# Reading the interface between a minibinder and a MarR-type protein

The target is an HTH marR-type domain-containing protein from Neisseriales. Its site is almost entirely helical, with hydrophobic patches among polar and charged side chains.

Target sequence: MTPTQRPCQYQLPQRLLRAREAVMSYFRPVLSRHGLSEQQWRVLRLLAEHGDMEAGDIAQRAGIHPPSLSGILIRMERDGLVYRNRAQNDNRRLIVSSSQRAMTLTQSIIPLSNDCYRRIEAHFSPAKLQALLALLDELENLPAPS

Starting minibinder, 72 residues: MDFREAEEVMRRWREFLQRKIEAGSAHSHGGSSFRAFIDEELAASSSLHSSEEQAAIRERYLAYFRYMFFFL

This is the structural model for those sequences.
């Protein structure tokens, strides 16, 4: 009797999506606790890294279609999370800034995010995580198809 | 990635951000971004590092930020 090889149906895009969801399950409660959607968090994260940003740059970096971002920013401004100001020399350029309330939320999220990573590391050791990140970096740098 | 260093960098950024919040943002001349934090850190140690070393520190801190705080 020939040993049956375990079938290996590997769908790289589906596996990456499922792995992302497993990791996200640690972080979603942090966002929910602070009343933030994932898209709102993407905006706040970019502002936390870069400071004030043009709305077009936010849309591009956050992967949000510009019409959708416009509605998100209006709601975030209503909720006191951001300010929207027109650029000095071009009233079609919209500059977005974090509010003090958003900066306070960011400060609250930092230690909770660190706790999420510590819990993941308890199950998926730091050495394995480091190796995985190196492989993901290589995968992210695949040459563009010709 | 040095996860211990990454946690320490994020802790110092949290303290930096707290100082900016306490100083008030409406009249502040400084930024409160993580990139502004890196600039302050490098300025405080500028005599200890070549410009090549400073660039490496900046890239390392940005990698820590993107991994530890904003994996989402």
């Amino acid at each position: 009797m020939t040993p049956t090889q375990r079938p290996c149906q590997y769908q790289l895009p589906q596996r990456l999506l499922r792995a992302r969801e497993a990791v996200m399950s640690y972080f979603r409660p942090v966002l929910s606790r602070h009343g933030l959607s994932e898209q709102q968090w993407r905006v706040l994260r970019l502002l936390a890294e870069h400071g004030d940003m043009e709305a077009g740059d936010i849309a591009q970096r956050a992967g949000i279609h510009p019409p959708s971002l416009s509605g998100i920013l209006i709601r975030m401004e209503r909720d006191g999370l951001v300010y929207r100001n027109r650029a000095q020399n071009d009233n079609r350029r919209l500059i977005v800034s974090s509010s003090q309330r958003a900066m306070t939320l960011t400060q609250s999220i930092i230690p909770l995010s660190n706790d999420c990573y510590r819990r993941i590391e308890a199950h998926f050791s730091p050495a394995k995580l480091q190796a995985l990140l190196a492989l993901l970096d290589e995968l992210e740098n695949l040459p563009a198809p010709s | 990635m040095d996860f211990r260093e990454a946690e320490e960098v994020m802790r110092r950024w949290r303290e930096f951000l707290q100082r900016k919040i306490e100083a008030g943002s409406a009249h502040s001349h400084g930024g409160s971004s993580f990139r502004a934090f890196i600039d302050e850190e490098l300025a405080a140690s500028s005599s200890l590092h070549s410009s090549e070393e400073q660039a490496a520190i900046r890239e390392r801190y940005l990698a820590y930020f993107r991994y530890m705080f904003f994996f989402l």

All structures and changes in binding described here come from computation, not measurement. Each mutant is compared with the parent, the best design so far, which is replaced only when a mutant improves on it. Substitutions are always in the binder, and three-letter names refer to the target unless marked otherwise.

## The first helix and neighboring contacts

What follows from changing leucine 17 to tryptophan, where leucine rests against Met103, Thr106 and Gln107?

Prediction: The substitution is predicted to be tolerated, and the parent stays. Tryptophan keeps Met103 and Gln107 but loses Thr106, suggesting room for bulk without a reward for it.

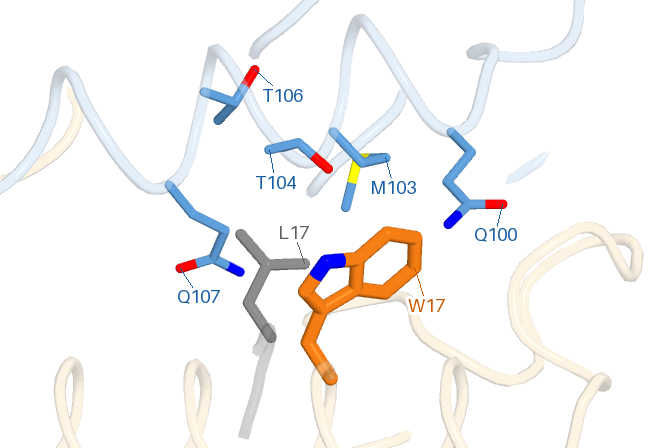
Leucine 17 to tryptophan near Met103, Thr106 and Gln107, with the old side chain gray, the new one orange and target residues blue. Each close-up shows one of several predicted models, with close polar atoms joined by dashes; some don't hold up in repeat predictions, and the text doesn't count them.

Binder Gln18 hydrogen-bonds to Gln107, and binder Phe69 lies against Trp41, Thr106 and Ile110. How does glutamine 18 to serine with phenylalanine 69 to glutamate fare?

Prediction: The pair is computed to be unfavorable. Serine keeps the hydrogen bond, while glutamate contacts Arg45 instead. Leaving the hydrophobic patch is a likely cost, though neither substitution is tested alone.

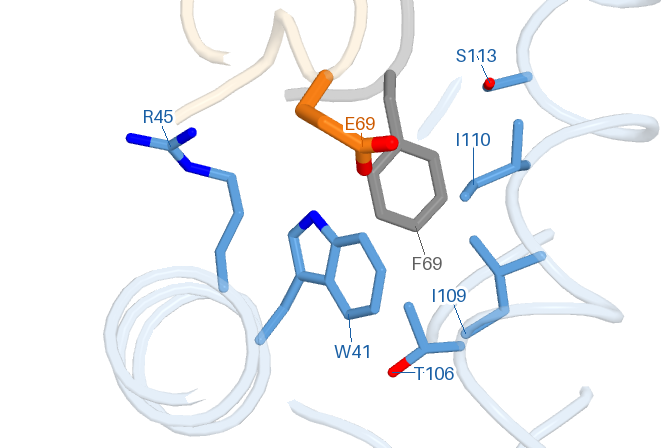
Phenylalanine 69 to glutamate near Trp41, Arg45, Thr106 and Ile110.

What about phenylalanine 34 to valine, at a position joined to Ala48 by a backbone hydrogen bond?

Prediction: This is predicted to be severely damaging. The bond survives and valine touches Glu49, but binder Trp13 and Phe65 both lose Ala48. The ring may help hold those binder residues in place.

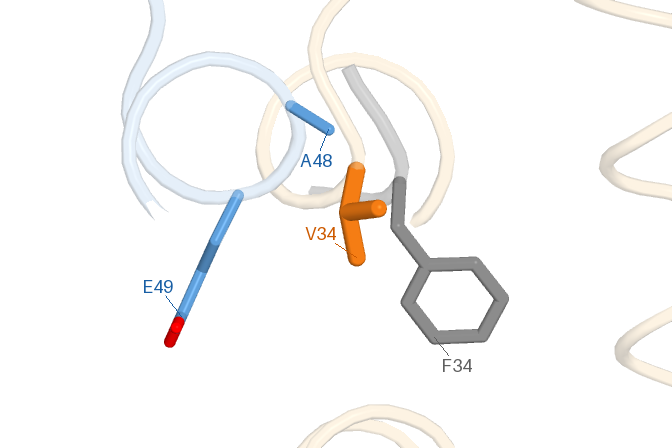
Phenylalanine 34 to valine beside Ala48 and Glu49.

Binder Phe3 sits against Pro126 and Leu129, while binder Ser32 grazes Met103. What comes of phenylalanine 3 to valine with serine 32 to arginine?

Prediction: The mutant is computed to be neutral and is not kept. Valine has no stable target contact, whereas arginine settles against Met103, so losses and gains may cancel.

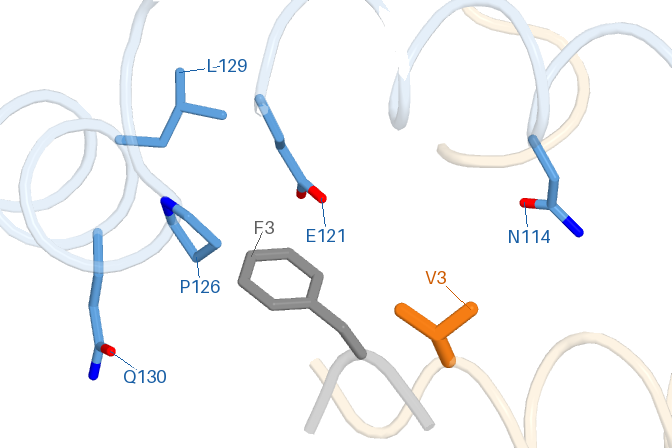
Phenylalanine 3 to valine near Pro126 and Leu129.

## The binder's tail and helical faces

Binder Phe70 only brushes Arg45. What is the effect of phenylalanine 70 to glycine?

Prediction: The substitution is computed to be favorable and joins the parent. Glycine also makes little contact, but binder Leu62 gains Glu49 and binder Phe65 gains Arg45. A smaller, more flexible residue may let the adjoining helix settle.

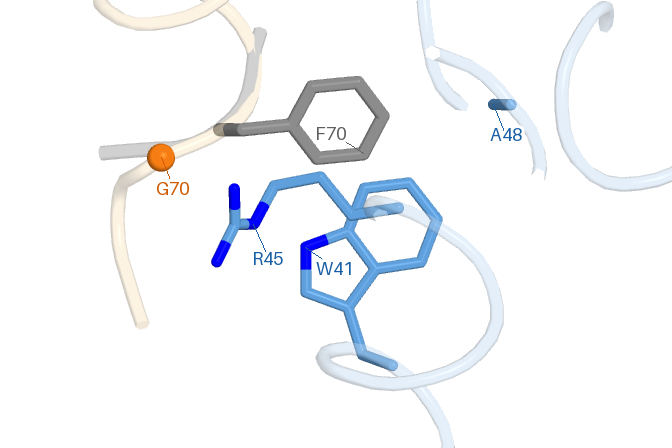
Phenylalanine 70 to glycine near Trp41, Arg45 and Ala48.

In this parent, binder Leu17 leans on Gln107. How does leucine 17 to methionine compare?

Prediction: It is predicted to be tolerated, and leucine stays. Methionine reaches Thr106 as well as Gln107, but this position seems indifferent among the large nonpolar residues tried.

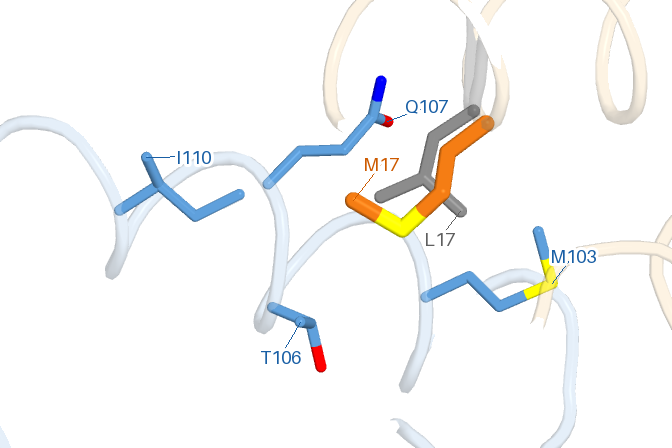
Leucine 17 to methionine near Thr106 and Gln107.

Binder Arg14 hydrogen-bonds to Gln107 and touches Ile110 and Pro111, while binder Phe71 nestles among Met24, Phe27, Leu31 and Trp41. What happens with arginine 14 to tryptophan plus phenylalanine 71 to valine?

Prediction: Together they are computed to be strongly unfavorable. Tryptophan gains Thr106 but loses the hydrogen bonds and Pro111, and valine no longer reaches Met24. Lost polar anchoring, poorer hydrophobic filling or both could be responsible.

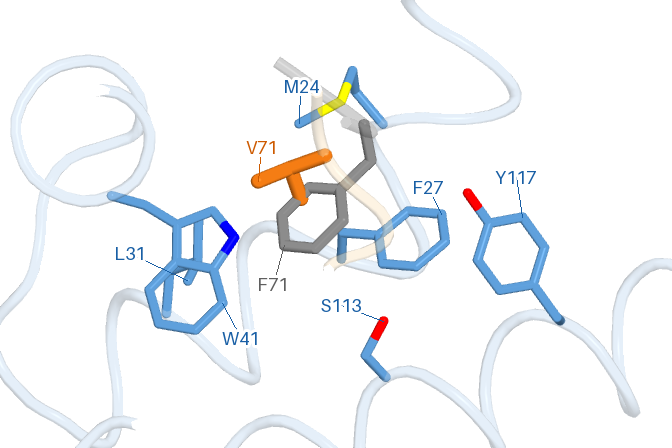
Phenylalanine 71 to valine among Met24, Phe27, Leu31 and Trp41.

What does arginine 35 to methionine do, given that arginine forms a salt bridge with Glu49 and a hydrogen bond to His50?

Prediction: It is predicted to be damaging. Methionine retains a backbone bond to Glu49 and touches His50, but both polar side-chain interactions vanish, which probably explains the cost.

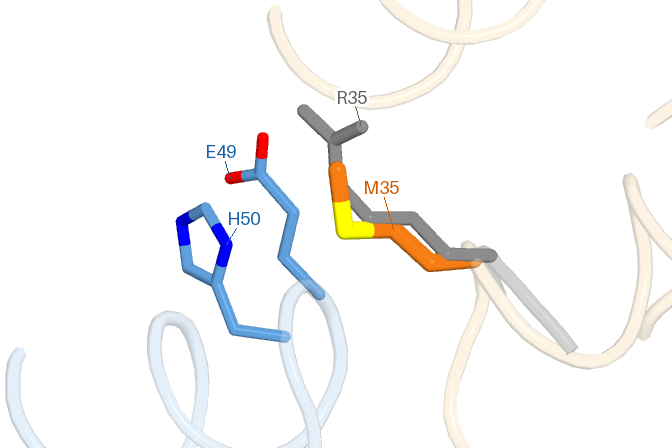
Arginine 35 to methionine beside Glu49 and His50.

Binder Met10 skims Ile110, and binder Leu72 contacts Met24, Leu31, Glu38 and Trp41. How does methionine 10 to leucine with leucine 72 to valine fare?

Prediction: The pair is predicted to be advantageous, and both are carried forward. Leucine 10 still only skims Ile110, while valine gives up Leu31 and gains a backbone hydrogen bond to Arg45. That bond may help, but the two contributions cannot be separated.

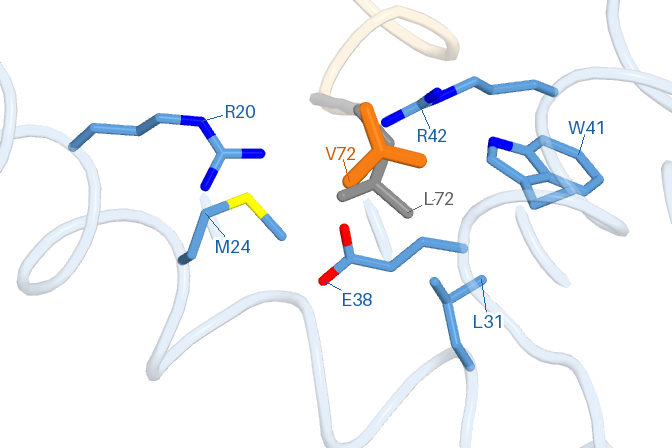
Leucine 72 to valine near Met24, Leu31, Glu38 and Trp41.

Binder Phe3 now makes only glancing contact with Glu121. What follows from phenylalanine 3 to glutamine?

Prediction: The change is computed to be neutral, leaving the parent as it is. Glutamine meets Glu121 just as lightly, so there is apparently little packing to lose in this parent.

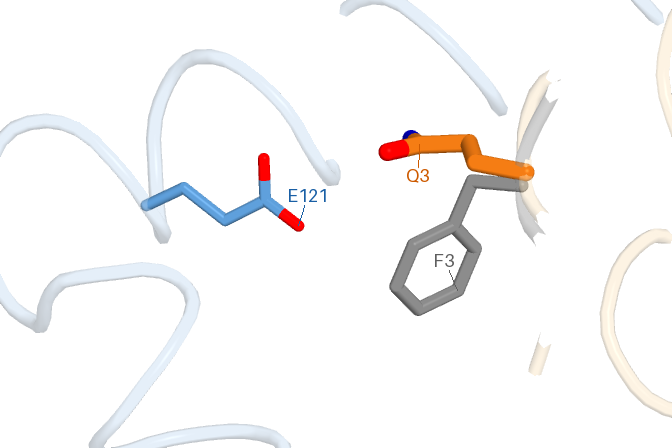
Phenylalanine 3 to glutamine beside Glu121.

What about methionine 68 to phenylalanine, where methionine touches Ser113 and Asn114 and its backbone hydrogen-bonds to Ser113?

Prediction: This mutant is predicted to be tolerated but is not adopted. The ring trades packing against Ser113 for Ile110. The backbone bond persists and may matter more than the choice between these side chains.

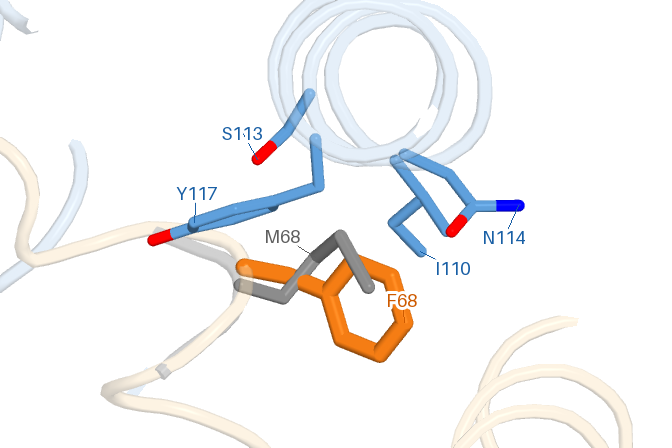
Methionine 68 to phenylalanine near Ile110, Ser113 and Asn114.

Binder Phe69 now contacts Trp41, Arg45, Thr106, Ile109 and Ile110, with a backbone hydrogen bond to Trp41. What does phenylalanine 69 to methionine bring?

Prediction: Computed to be favorable, this mutant becomes the parent. Methionine keeps the bond but lies against only Trp41 and Ile110, and binder Phe3 regains Pro126 and Leu129. A flexible chain may fit more comfortably than the ring while preserving the nonpolar character that glutamate lacks.

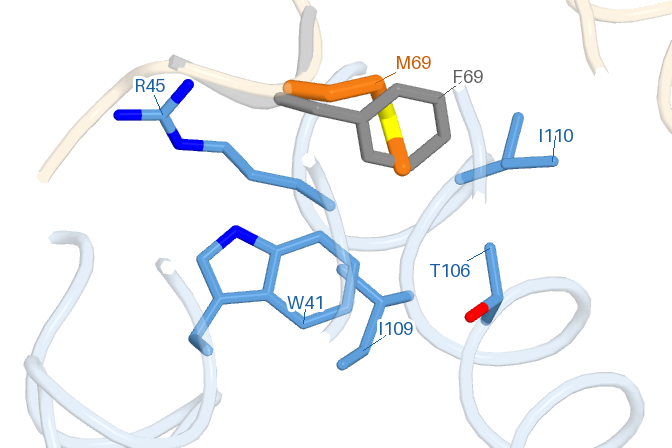
Phenylalanine 69 to methionine near Trp41, Ile109 and Ile110.

## The approach to the second helix and the amino end

Binder Ser32 lightly touches Met103, and binder Ser33 rests on His50. What results from serine 32 to tyrosine with serine 33 to leucine?

Prediction: The combination is predicted to be highly damaging. Tyrosine finds no lasting partner, leucine only grazes Ala48, and binder Arg35 loses its hydrogen bonds to His50 and the Glu49 backbone. Added bulk may displace the loop, though neither substitution can be singled out.

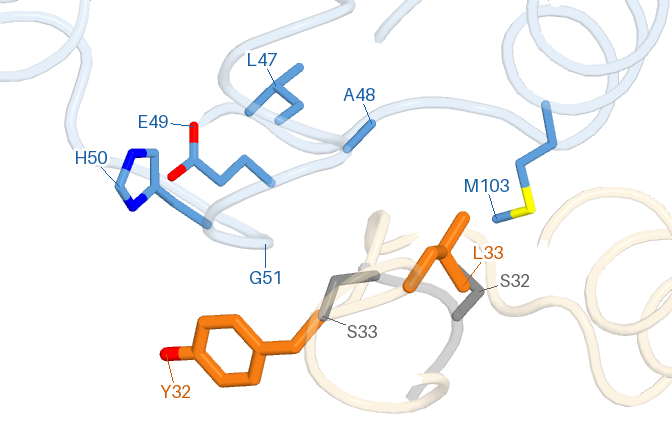
Serine 32 to tyrosine and serine 33 to leucine near Ala48, His50 and Met103.

Binder Phe34 still shares a backbone hydrogen bond with Ala48. How does phenylalanine 34 to asparagine compare?

Prediction: It is computed to be very unfavorable. Asparagine keeps the bond and touches Ala48 and Glu49, yet binder Phe3 loses Pro126, Leu129 and Leu133. As with valine, losses elsewhere suggest that phenylalanine supports the binder's shape or placement.

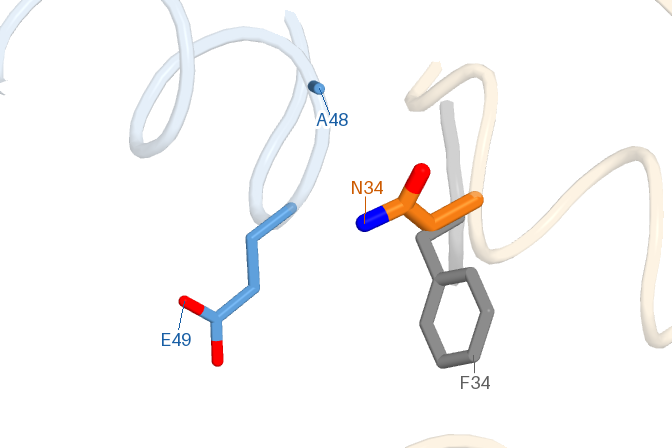
Phenylalanine 34 to asparagine beside Ala48 and Glu49.

Binder Glu7 touches Asn114 and forms a salt bridge with Arg118, close to the like-charged Glu121. What is the effect of glutamate 7 to serine?

Prediction: The substitution is predicted to be damaging. Serine scarcely reaches Asn114, and binder Arg4 loses its own salt bridge with Glu121. Losing both charge pairs probably outweighs any relief from repulsion.

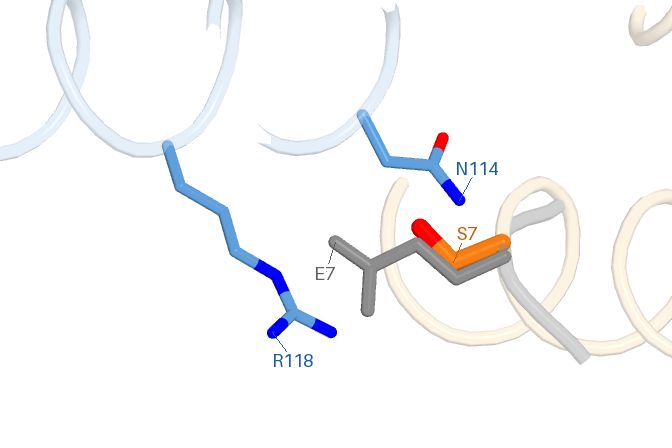
Glutamate 7 to serine near Asn114 and Arg118.

Binder Phe34 bonds to the Ala48 backbone, and binder Phe65 covers Ala48 and Glu49. What happens with phenylalanine 34 to tryptophan plus phenylalanine 65 to valine?

Prediction: This mutant is computed to be strongly unfavorable. Tryptophan keeps the bond and contacts Ala48 and Glu49, valine has no steady hold on the target, and binder Phe3 again loses packing. Either an oversized ring at 34 or a gap at 65 could be responsible.

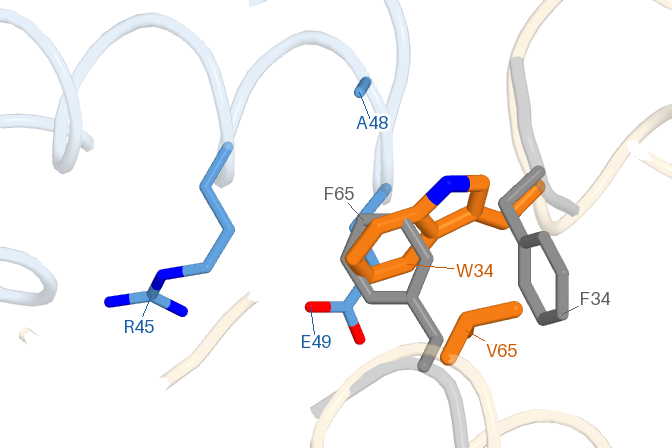
Phenylalanine 34 to tryptophan and phenylalanine 65 to valine near Arg45, Ala48 and Glu49.

Binder Phe3 lies against Pro126, Leu129, Gln130 and Leu133, while binder Ile21 touches Gln100 and Met103 and bonds to Gln100 through its backbone. What comes of phenylalanine 3 to leucine with isoleucine 21 to methionine?

Prediction: The pair is computed to be unfavorable. Leucine merely brushes Glu121, and methionine keeps only the packing against Gln100. Either loss may matter, although earlier parents tolerate other residues at position 3.

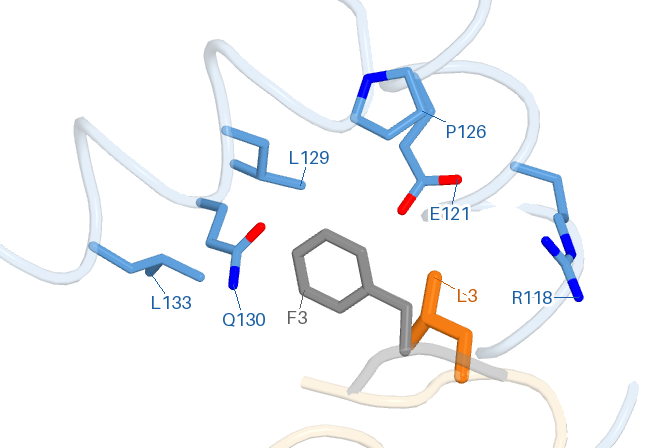
Phenylalanine 3 to leucine near Glu121, Pro126, Leu129 and Leu133.

## The whole interface

The best design combines phenylalanine 70 to glycine, methionine 10 to leucine, leucine 72 to valine and phenylalanine 69 to methionine. Its predicted binding is far better than that of the start, and its interface is modelled with confidence.

Final sequence: MDFREAEEVLRRWREFLQRKIEAGSAHSHGGSSFRAFIDEELAASSSLHSSEEQAAIRERYLAYFRYMMGFV

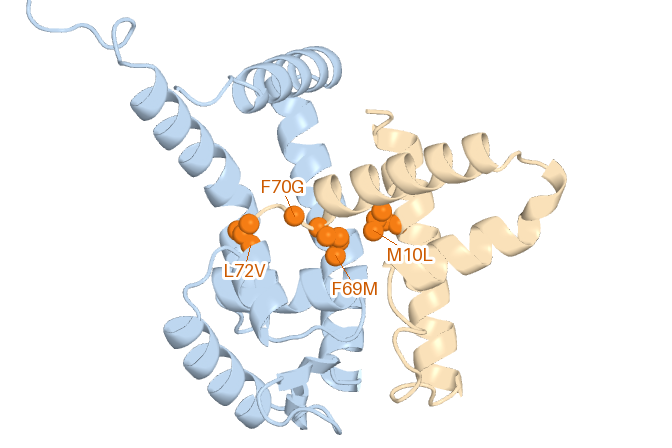
The final complex, with the target pale blue, the binder pale orange and side chains that differ from the start as orange spheres.

The predictions favor a nonpolar tail fitted around the target's Trp41, built from binder Met69, Phe71 and Val72, with glycine at 70. Valine 72 is supported only in combination with leucine 10. They also favor complementary polar groups: binder Arg35 facing the target's Glu49 and His50, and binder Glu7 facing the target's Arg118. Binder Phe34 appears important despite its limited target contact, since every mutant replacing it fares much worse.

Paired substitutions argue less directly for keeping the binder's Arg14, Ile21, Phe65 and small Ser33, and for its Phe3 where that ring is well packed. Binder positions 17 and 68 accept other large nonpolar side chains without gain. The predictions discourage removing the salt bridges at 7 and 35 and, more tentatively, putting a negative charge at 69, shrinking the rings at 65 or 71, or crowding positions 32 and 33 together.